Editing an antibody against a molybdopterin synthase subunit

The target is the molybdopterin synthase sulfur carrier subunit from Xanthomonadales: MQVDVRYFAELSERAGSDQQRIQLTASTDAAALYARLQAEHGFRFPIQAMRVAVNGRLADWSQALDDGDEVCFLPPFSGG

The starting antibody Fv, numbered sequentially along each chain: VH: EVQLQQSGPELVKPGASVKISCKASGYDFEYSAMNWVKQSHGKNLEWIGLIDSGSGDTRYNQKFKGKATLTVDKSSRTAYMELLSLTSEDSAVYYCARLYIGDLGLDVWGAGTTVTVSS VL: DIQMTQTTSSLSASLGDRVTISCRASQDISKKLHWYQQKPDGTVNLLIFYTKIYESGVPSRFSGSGSGTDYSLTISNLEQEDIATYFCQQSGSLPSTFGGGTKLEIK

Backbone model:
């Protein structure tokens, strides 16, 4: 299973890219995907401080992901 | 239910000041920034600035520095904008609008406060 | 400052029509583009943020697209409740700036 991840704001700076294609071997929800990417990139936000969108719609963190999904992780506001 | 309740309309004389309030309810006020937007002639929208409701830190559109002052009172979950040295060009509708968790654009707007400056 | 241009200030269309509202930025805003609907009573609603991510409760007949400097909002199968003025806003650079608005009327 393969999904496309979009990063915004501090997440994209930490990841070094606005996007990342992820190969998944089993059914995964948005929370589990974030936890994996958080460990990989050192993201500092818990999911409670963020929102997630799947295929352009705001989603629950427990939403199961399907092959070809676009997943957007939306970090909290960070003022200037 | 998330709501932003703005104070009522203001009729003021040139040279005066006015302070507009925006009371927030239904969400964690400190995880947000309150933005202020001016609408002139029922059409043109201008971003005035924002205030981080947690830290009190502000960012202003340079055009409104010296005109607008943004503050918050965390205990009452209320944001304020004070407009100084009013002229007829300040006659407009002023909106508060929140920027909340996930940096999702301005997802909730107040109903607007009409300020009319007349001599 | 980044200038946002909505070249069509007013649009007249029929119920059931498909319309497209354009928004152009004076420089690349990297898809940090949001769409707002202002009803005749002044109520403002966020419809779409980051070009094509939809706010809760937004009907599927609304869609957003674009990249770089060129963005659009498409409304298919127009309904009476879609009478409003539509604004784009960029958040890629401070100060955040709005387009001039496109007033949609149904004849």
């Amino acid at each position: 299973m393969q999904v496309d991840v979009r990063y915004f704001a501090e997440l994209s700076e930490r990841a070094g890219s606005d996007q990342q294609r992820i190969q998944l071997t089993a059914s995964t929800d948005a929370a589990a995907l974030y936890a994996r990417l958080q460990a990989e990139h050192g993201f500092r936000f818990p999911i409670q401080a963020m929102r997630v969108a799947v295929n352009g719609r705001l989603a629950d963190w427990s939403q199961a992901l399907d092959d070809g999904d676009e997943v957007c992780f939306l970090p909290p506001f960070s003022g200037g | 239910e998330v709501q932003l309740q703005q104070s009522g309309p203001e009729l003021v004389k040139p040279g005066a000041s006015v302070k507009i309030s925006c009371k927030a309810s239904g969400y964690d006020f400190e995880y947000s920034a309150m933005n202020w937007v001016k609408q002139s002639h029922g059409k043109n929208l201008e971003w005035i600035g924002l205030i981080d409701s947690g830290s009190g830190d502000t960012r202003y559109n340079q055009k409104f520095k010296g005109k607008a002052t943004l503050t918050v009172d965390k205990s009452s979950r209320t944001a304020y904008m004070e407009l100084l040295s009013l002229t007829s060009e300040d006659s407009a509708v002023y909106y508060c609008a929140r920027l909340y968790i996930g940096d999702l654009g301005l997802d909730v707007w107040g109903a607007g406060t009409t300020v009319t400056v007349s001599s | 400052d980044i200038q946002m241009t909505q070249t069509t200030s007013s649009l007249s269309a029929s119920l059931g029509d498909r319309v497209t509202i354009s928004c152009r930025a004076s420089q690349d805003i990297s898809k940090k583009l949001h769409w707002y609907q202002q009803k005749p009573d002044g109520t403002v609603n966020l419809l779409i943020f980051y070009t094509k991510i939809y706010e809760s409760g937004v009907p599927s007949r609304f869609s957003g697209s674009g990249s770089g400097t060129d963005y659009s909002l498409t409304i298919s199968n127009l309904e009476q409740e879609d009478i409003a003025t539509y604004f784009c806003q960029q958040s890629g650079s401070l100060p955040s700036t709005f387009g001039g608005g496109t007033k949609l009327e149904i004849k």

All structures here are computed, and every verdict on binding is a prediction from a modeled interface rather than a measurement.

Problem: The first step pairs heavy-chain Y100G (CDR-H3) with light-chain Y50N (CDR-L2). How does it compare with its parent, the starting design?

Solution: It underperforms badly in silico, and the parent stays. Light-chain Y50 rests against target F8, and heavy-chain Y100 grazes target F77. Without these two rings, the model cannot place the antibody reliably.

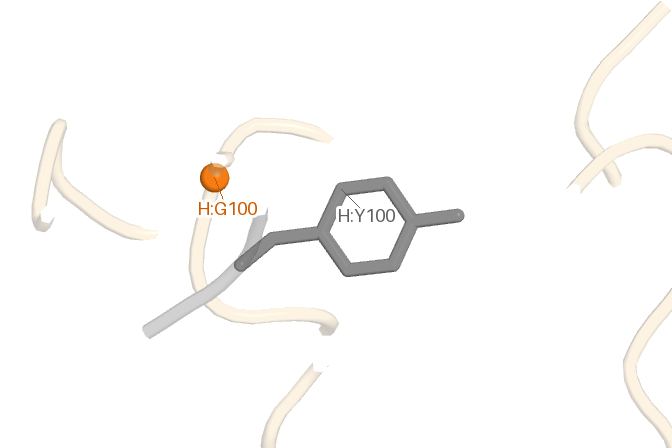
Heavy-chain Y100G, with no target residue near enough to draw; close-ups show old side chains in gray, new ones in orange and target residues in blue. Each close-up shows one of several predicted models, with close polar atoms joined by dashes; some don't hold up in repeat predictions, and the text doesn't count them.

Problem: What follows from heavy-chain D52G (CDR-H2) with light-chain F49L (framework) and I53R (CDR-L2)?

Solution: The variant falls far below the parent in silico. The original residues meet target F77, L74 and the F8/C72 pair, respectively, and now no dependable pose emerges. Arginine's charge may suit that nonpolar patch poorly.

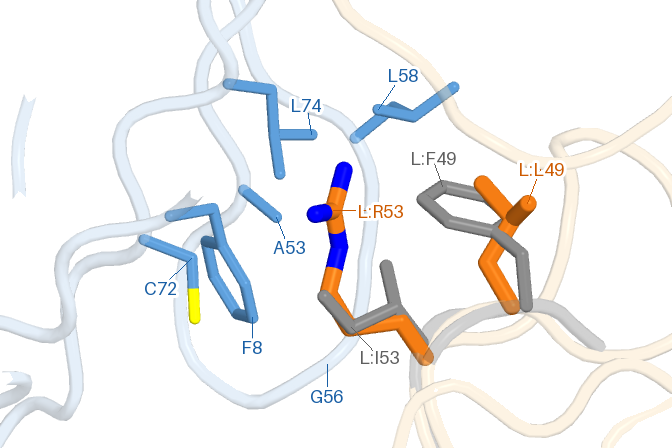
Light-chain I53R and F49L near target F8, C72 and L74.

Problem: How do heavy-chain L99E and G102S, both in CDR-H3, fare?

Solution: They outperform the parent by a wide margin in silico, and this variant becomes the parent. Glutamate keeps leucine's contact with target F77. Serine trades glycine's backbone hydrogen bond with target P75 for packing on F77, while heavy-chain Y100 gains a hydrogen bond to the target A49 backbone. The loop may sit more favorably, though neither edit is tested alone.

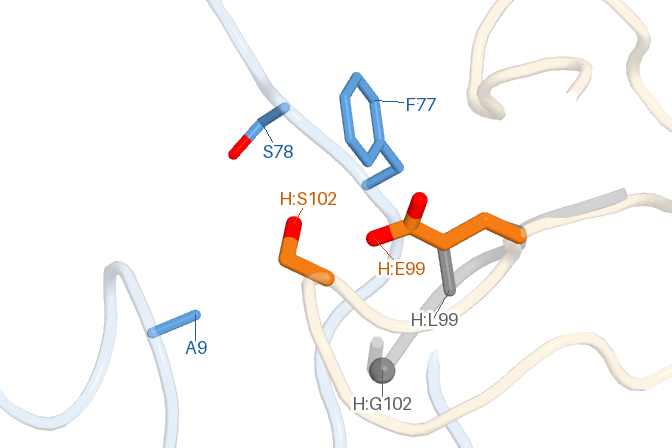
Heavy-chain G102S and L99E near target A9, F77 and S78.

Problem: What about heavy-chain F29L and A33G (CDR-H1) with G105V (CDR-H3)?

Solution: This step outperforms in silico, and all three edits carry forward. Heavy-chain positions 29 and 105 make no lasting target contact, and glycine 33 only brushes target F77. Heavy-chain Y31 gains target F45 and A49, and L50 meets F77, although Y100 and L104 lose contacts. Removing alanine's methyl group may let F77 settle differently.

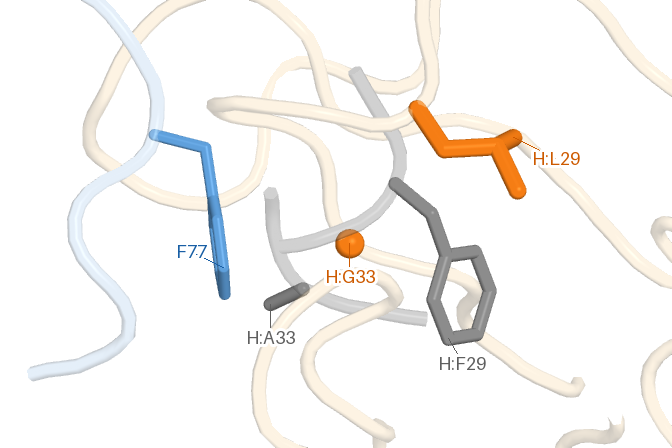
Heavy-chain A33G and F29L with target F77.

Problem: What happens with heavy-chain E99S, S102G and L104Y in CDR-H3?

Solution: The variant underperforms in silico and is dropped. Serine 99 still meets target F77. In the current parent, heavy-chain S102 hydrogen-bonds to the backbones of target P75 and P76; glycine, lacking a hydroxyl, keeps only the P75 bond. Tyrosine 104 merely skims target G79 and G80, and heavy-chain Y31 loses target F45.

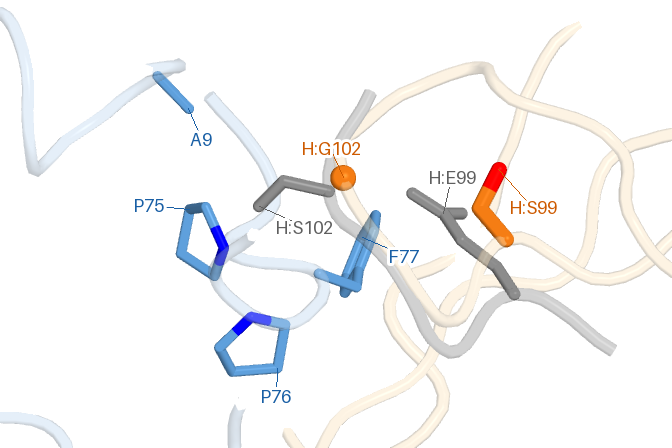
Heavy-chain S102G and E99S near target P75, P76 and F77.

Problem: How do heavy-chain G33F and Y100W compare with the parent?

Solution: In silico they underperform heavily. Phenylalanine reaches target F77, but heavy-chain L50, D52 and E99 all lose it, which suggests crowding. Tryptophan gives up tyrosine's backbone hydrogen bond with F77 for contacts with target A49 and R51.

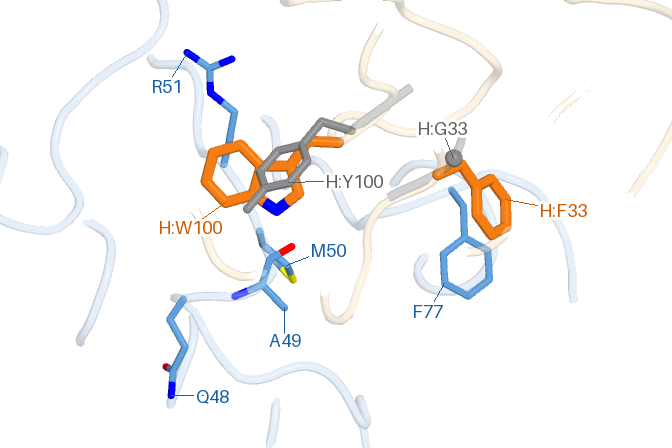
Heavy-chain Y100W and G33F near target A49, R51 and F77.

Problem: What comes of heavy-chain S32G (CDR-H1) with light-chain I53H?

Solution: The pair trails the parent by a long way in silico, and the pose becomes uncertain. The serine only grazes target F77, whereas the isoleucine lies against target F8 and C72. Losing that nonpolar fit is a plausible cause.

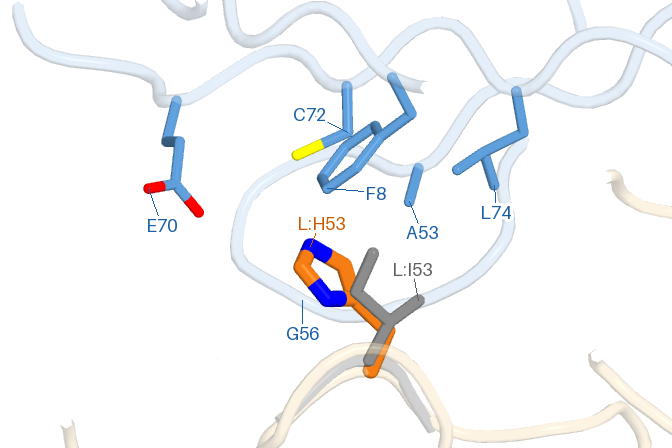
Light-chain I53H near target F8, C72 and L74.

Problem: How does heavy-chain Y31F fare alongside G33T and R59I (CDR-H2)?

Solution: The step underperforms sharply in silico. Phenylalanine preserves tyrosine's packing on target F45, A49 and P76, threonine presses on target F77, and isoleucine drops a faint contact with target G80. These contacts do not explain so large a loss.

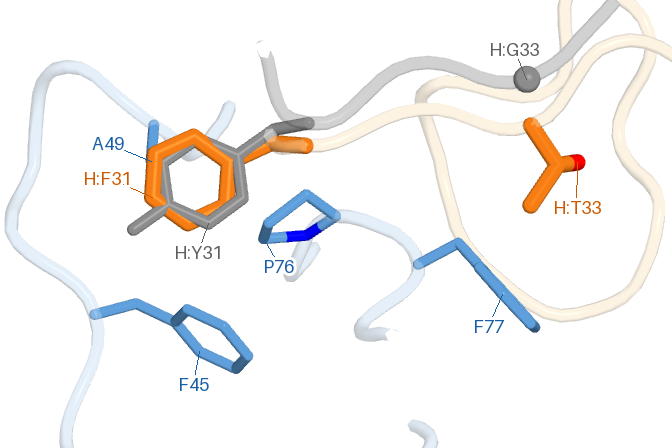
Heavy-chain Y31F and G33T near target F45, A49, P76 and F77.

Problem: What do light-chain F49E and E55D (CDR-L2) do?

Solution: They underperform severely in silico, leaving no reliable pose. In the parent, light-chain F49 covers target L74 and E55 forms a salt bridge with target R51. A charge beside leucine is probably unwelcome, and the shorter aspartate may not reach the arginine.

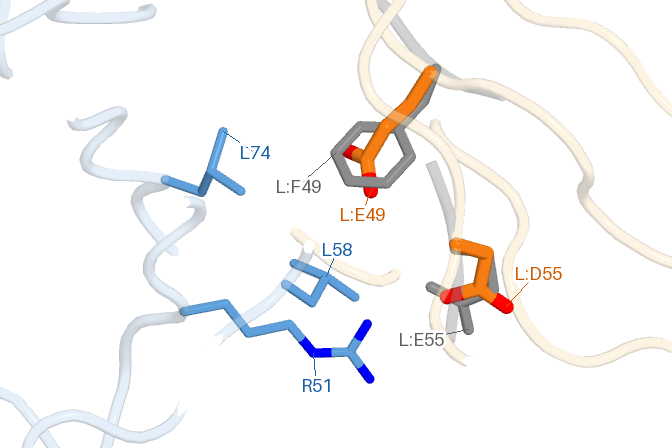
Light-chain F49E and E55D near target R51, L58 and L74.

Problem: Where do heavy-chain Y31M and E99A leave the design?

Solution: It underperforms in silico, so the parent remains. Methionine loses the ring's contacts with target F45, A49 and P76, and both new side chains only brush target F77. Heavy-chain S102 also loses its bond to target P76.

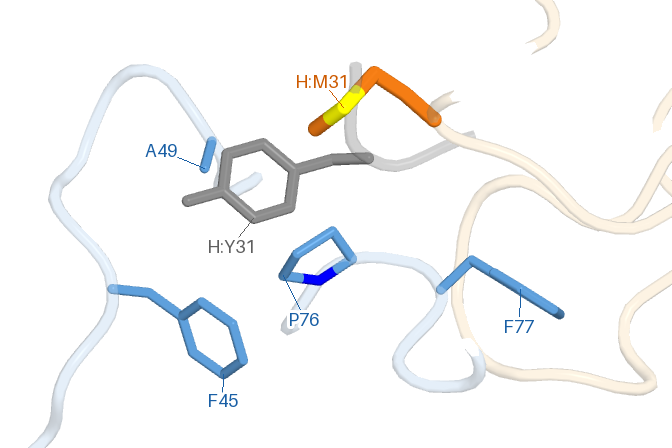
Heavy-chain Y31M near target F45, A49, P76 and F77.

Problem: What is the effect of heavy-chain E99L with D103F (CDR-H3)?

Solution: The parent outperforms this variant in silico. Leucine still meets target F77. Aspartate 103 only skims target A9, while phenylalanine reaches target F8 and L74. However, light-chain I53 loses F8 and Y50 loses L74, so the ring may compete for surface already covered.

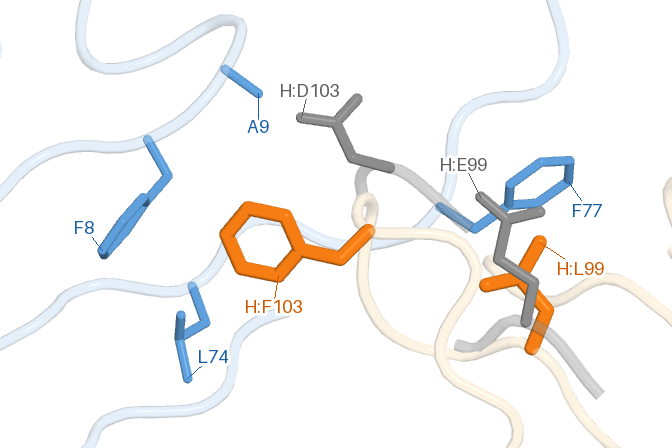
Heavy-chain D103F and E99L near target F8, A9, L74 and F77.

Problem: How does heavy-chain Y100R fare with light-chain F49P?

Solution: It underperforms by a large margin in silico, with no trustworthy pose. The parent's residues supply a backbone hydrogen bond with target F77 and packing on target L74, respectively. Arginine may be repelled by target R51, and proline may distort the framework.

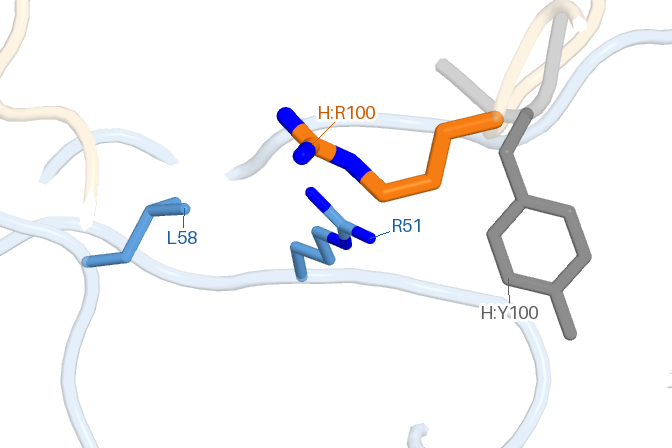
Heavy-chain Y100R near target R51 and L58.

Problem: What results from heavy-chain G33M and S102T?

Solution: In silico, the variant ranks far below the parent. Methionine contacts target F77 while heavy-chain L50 and D52 lose it, again suggesting crowding. The branched threonine lies against target A9 and P75 but lacks serine's hydrogen bonds to P75 and P76.

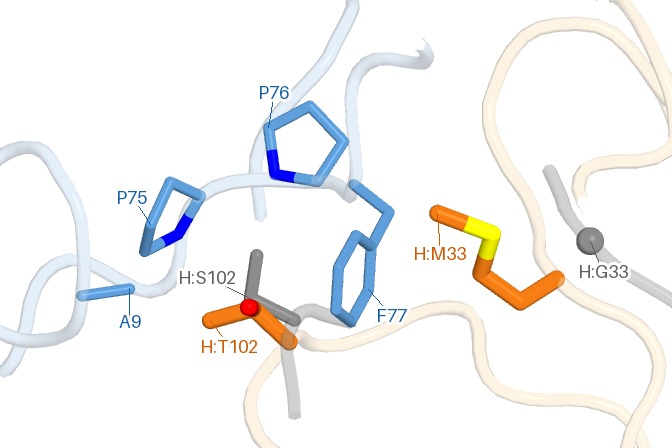
Heavy-chain S102T and G33M near target A9, P75, P76 and F77.

Problem: How do heavy-chain S32N, R98L and I101E, spanning CDR-H1 and CDR-H3, perform?

Solution: They underperform in silico. Asparagine grazes target F77 as serine does. Leucine removes a positive charge near target R51, and glutamate forms a salt bridge with R51, but isoleucine's packing on R51 and target L74 disappears. So do hydrogen bonds from heavy-chain S102 to target P75 and light-chain V58 to target R57. Better charge pairing apparently fails to repay these losses.

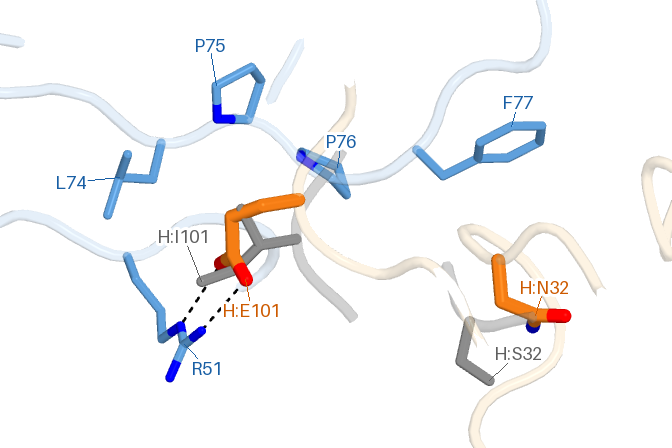
Heavy-chain I101E and S32N near target R51, L74 and F77.

Problem: What about heavy-chain Y31S and G33P?

Solution: This step underperforms drastically in silico. Serine appears too small to reach target F45, A49 and P76. Proline touches target F77, but heavy-chain L50 and E99 no longer do.

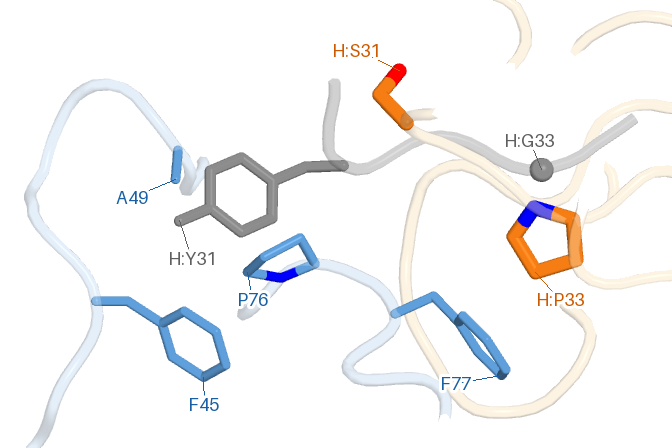
Heavy-chain Y31S and G33P near target F45, A49, P76 and F77.

Problem: How do heavy-chain S53L (CDR-H2) and D103E fare?

Solution: The pair outperforms the parent in silico and is carried forward. Neither residue at heavy-chain 53 contacts the target steadily. Glutamate, one carbon longer than aspartate, turns a glancing contact with target A9 into packing, and heavy-chain Y100 gains target R51. The added reach may help, though the edits are not separated.

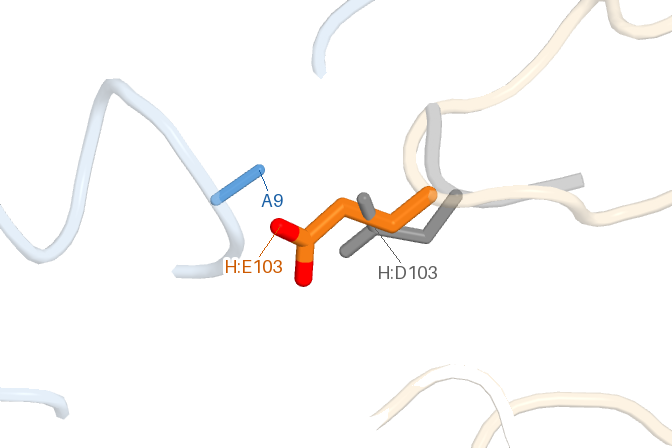
Heavy-chain D103E with target A9.

Problem: What follows from heavy-chain Y100F with light-chain F49S?

Solution: The variant underperforms greatly in silico, and its placement is uncertain. The parent's tyrosine lies on target R51 and shares a backbone hydrogen bond with target F77. Its replacement lacks only a hydroxyl, whereas serine removes a whole ring from target L74, making F49S the likelier cause.

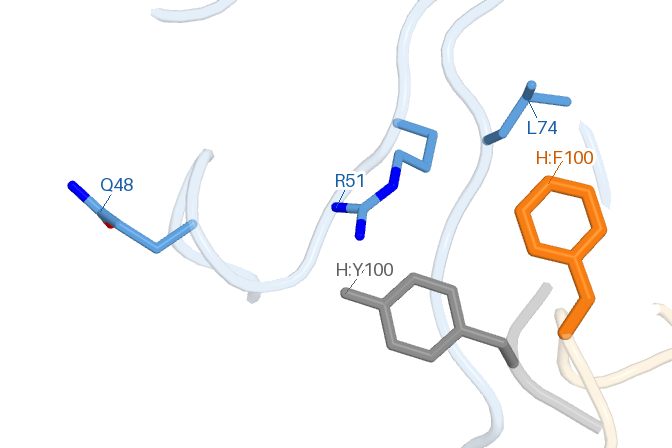
Heavy-chain Y100F near target Q48, R51 and L74.

Problem: What do heavy-chain L50F (CDR-H2) and E103Y bring?

Solution: They underperform in silico, and the parent stays. Phenylalanine keeps target F77 and adds G79, and tyrosine keeps target A9. Heavy-chain Y100, however, loses its backbone hydrogen bond with F77, perhaps because the added bulk shifts the loop.

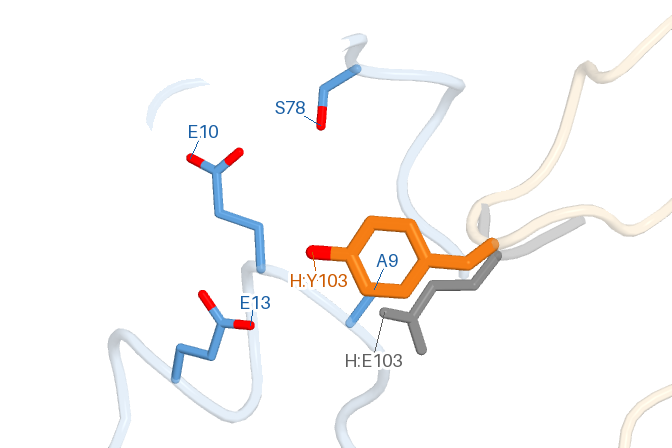
Heavy-chain E103Y near target A9, E10, E13 and S78.

The best design carries heavy-chain F29L, A33G, S53L, L99E, G102S, D103E and G105V with an unchanged light chain. It far outperforms the start in silico, and its interface is modeled with confidence: VH: EVQLQQSGPELVKPGASVKISCKASGYDLEYSGMNWVKQSHGKNLEWIGLIDLGSGDTRYNQKFKGKATLTVDKSSRTAYMELLSLTSEDSAVYYCAREYISELVLDVWGAGTTVTVSS VL: DIQMTQTTSSLSASLGDRVTISCRASQDISKKLHWYQQKPDGTVNLLIFYTKIYESGVPSRFSGSGSGTDYSLTISNLEQEDIATYFCQQSGSLPSTFGGGTKLEIK

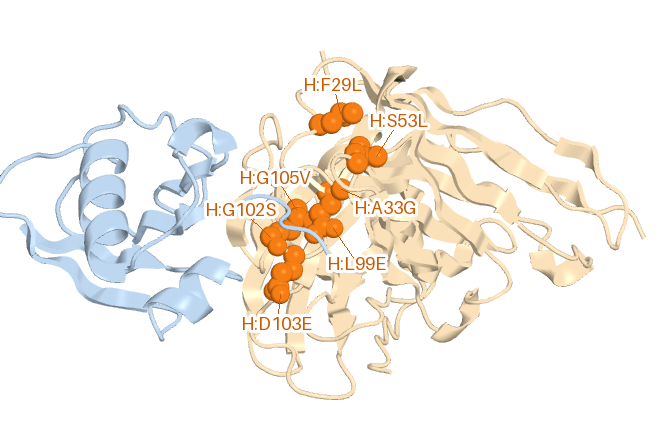
The final complex, with the target pale blue, the antibody pale orange and side chains that differ from the start as orange spheres.

Because edits always come in groups, each positional preference is an inference. Around target F77, the predictions favor heavy-chain L50, D52 and E99, with glycine at 33 leaving room. They favor tyrosine at heavy-chain 31 against target F45, A49 and P76. In CDR-H3, they favor Y100 and nonpolar I101 against target R51, a small serine at 102 bonding to the target P75 backbone, and glutamate at 103 reaching target A9.

On the light chain, the predictions favor aromatic F49 and Y50 and aliphatic I53 over target L74, F8 and C72. Backbone hydrogen bonds from light-chain Y54 and V58 to target G56 and R57, plus a salt bridge from light-chain K52 to target E70, complete that side. The predictions disfavor bulk at heavy-chain 33, rings at heavy-chain 103, and replacing heavy-chain Y100 or light-chain F49 or I53.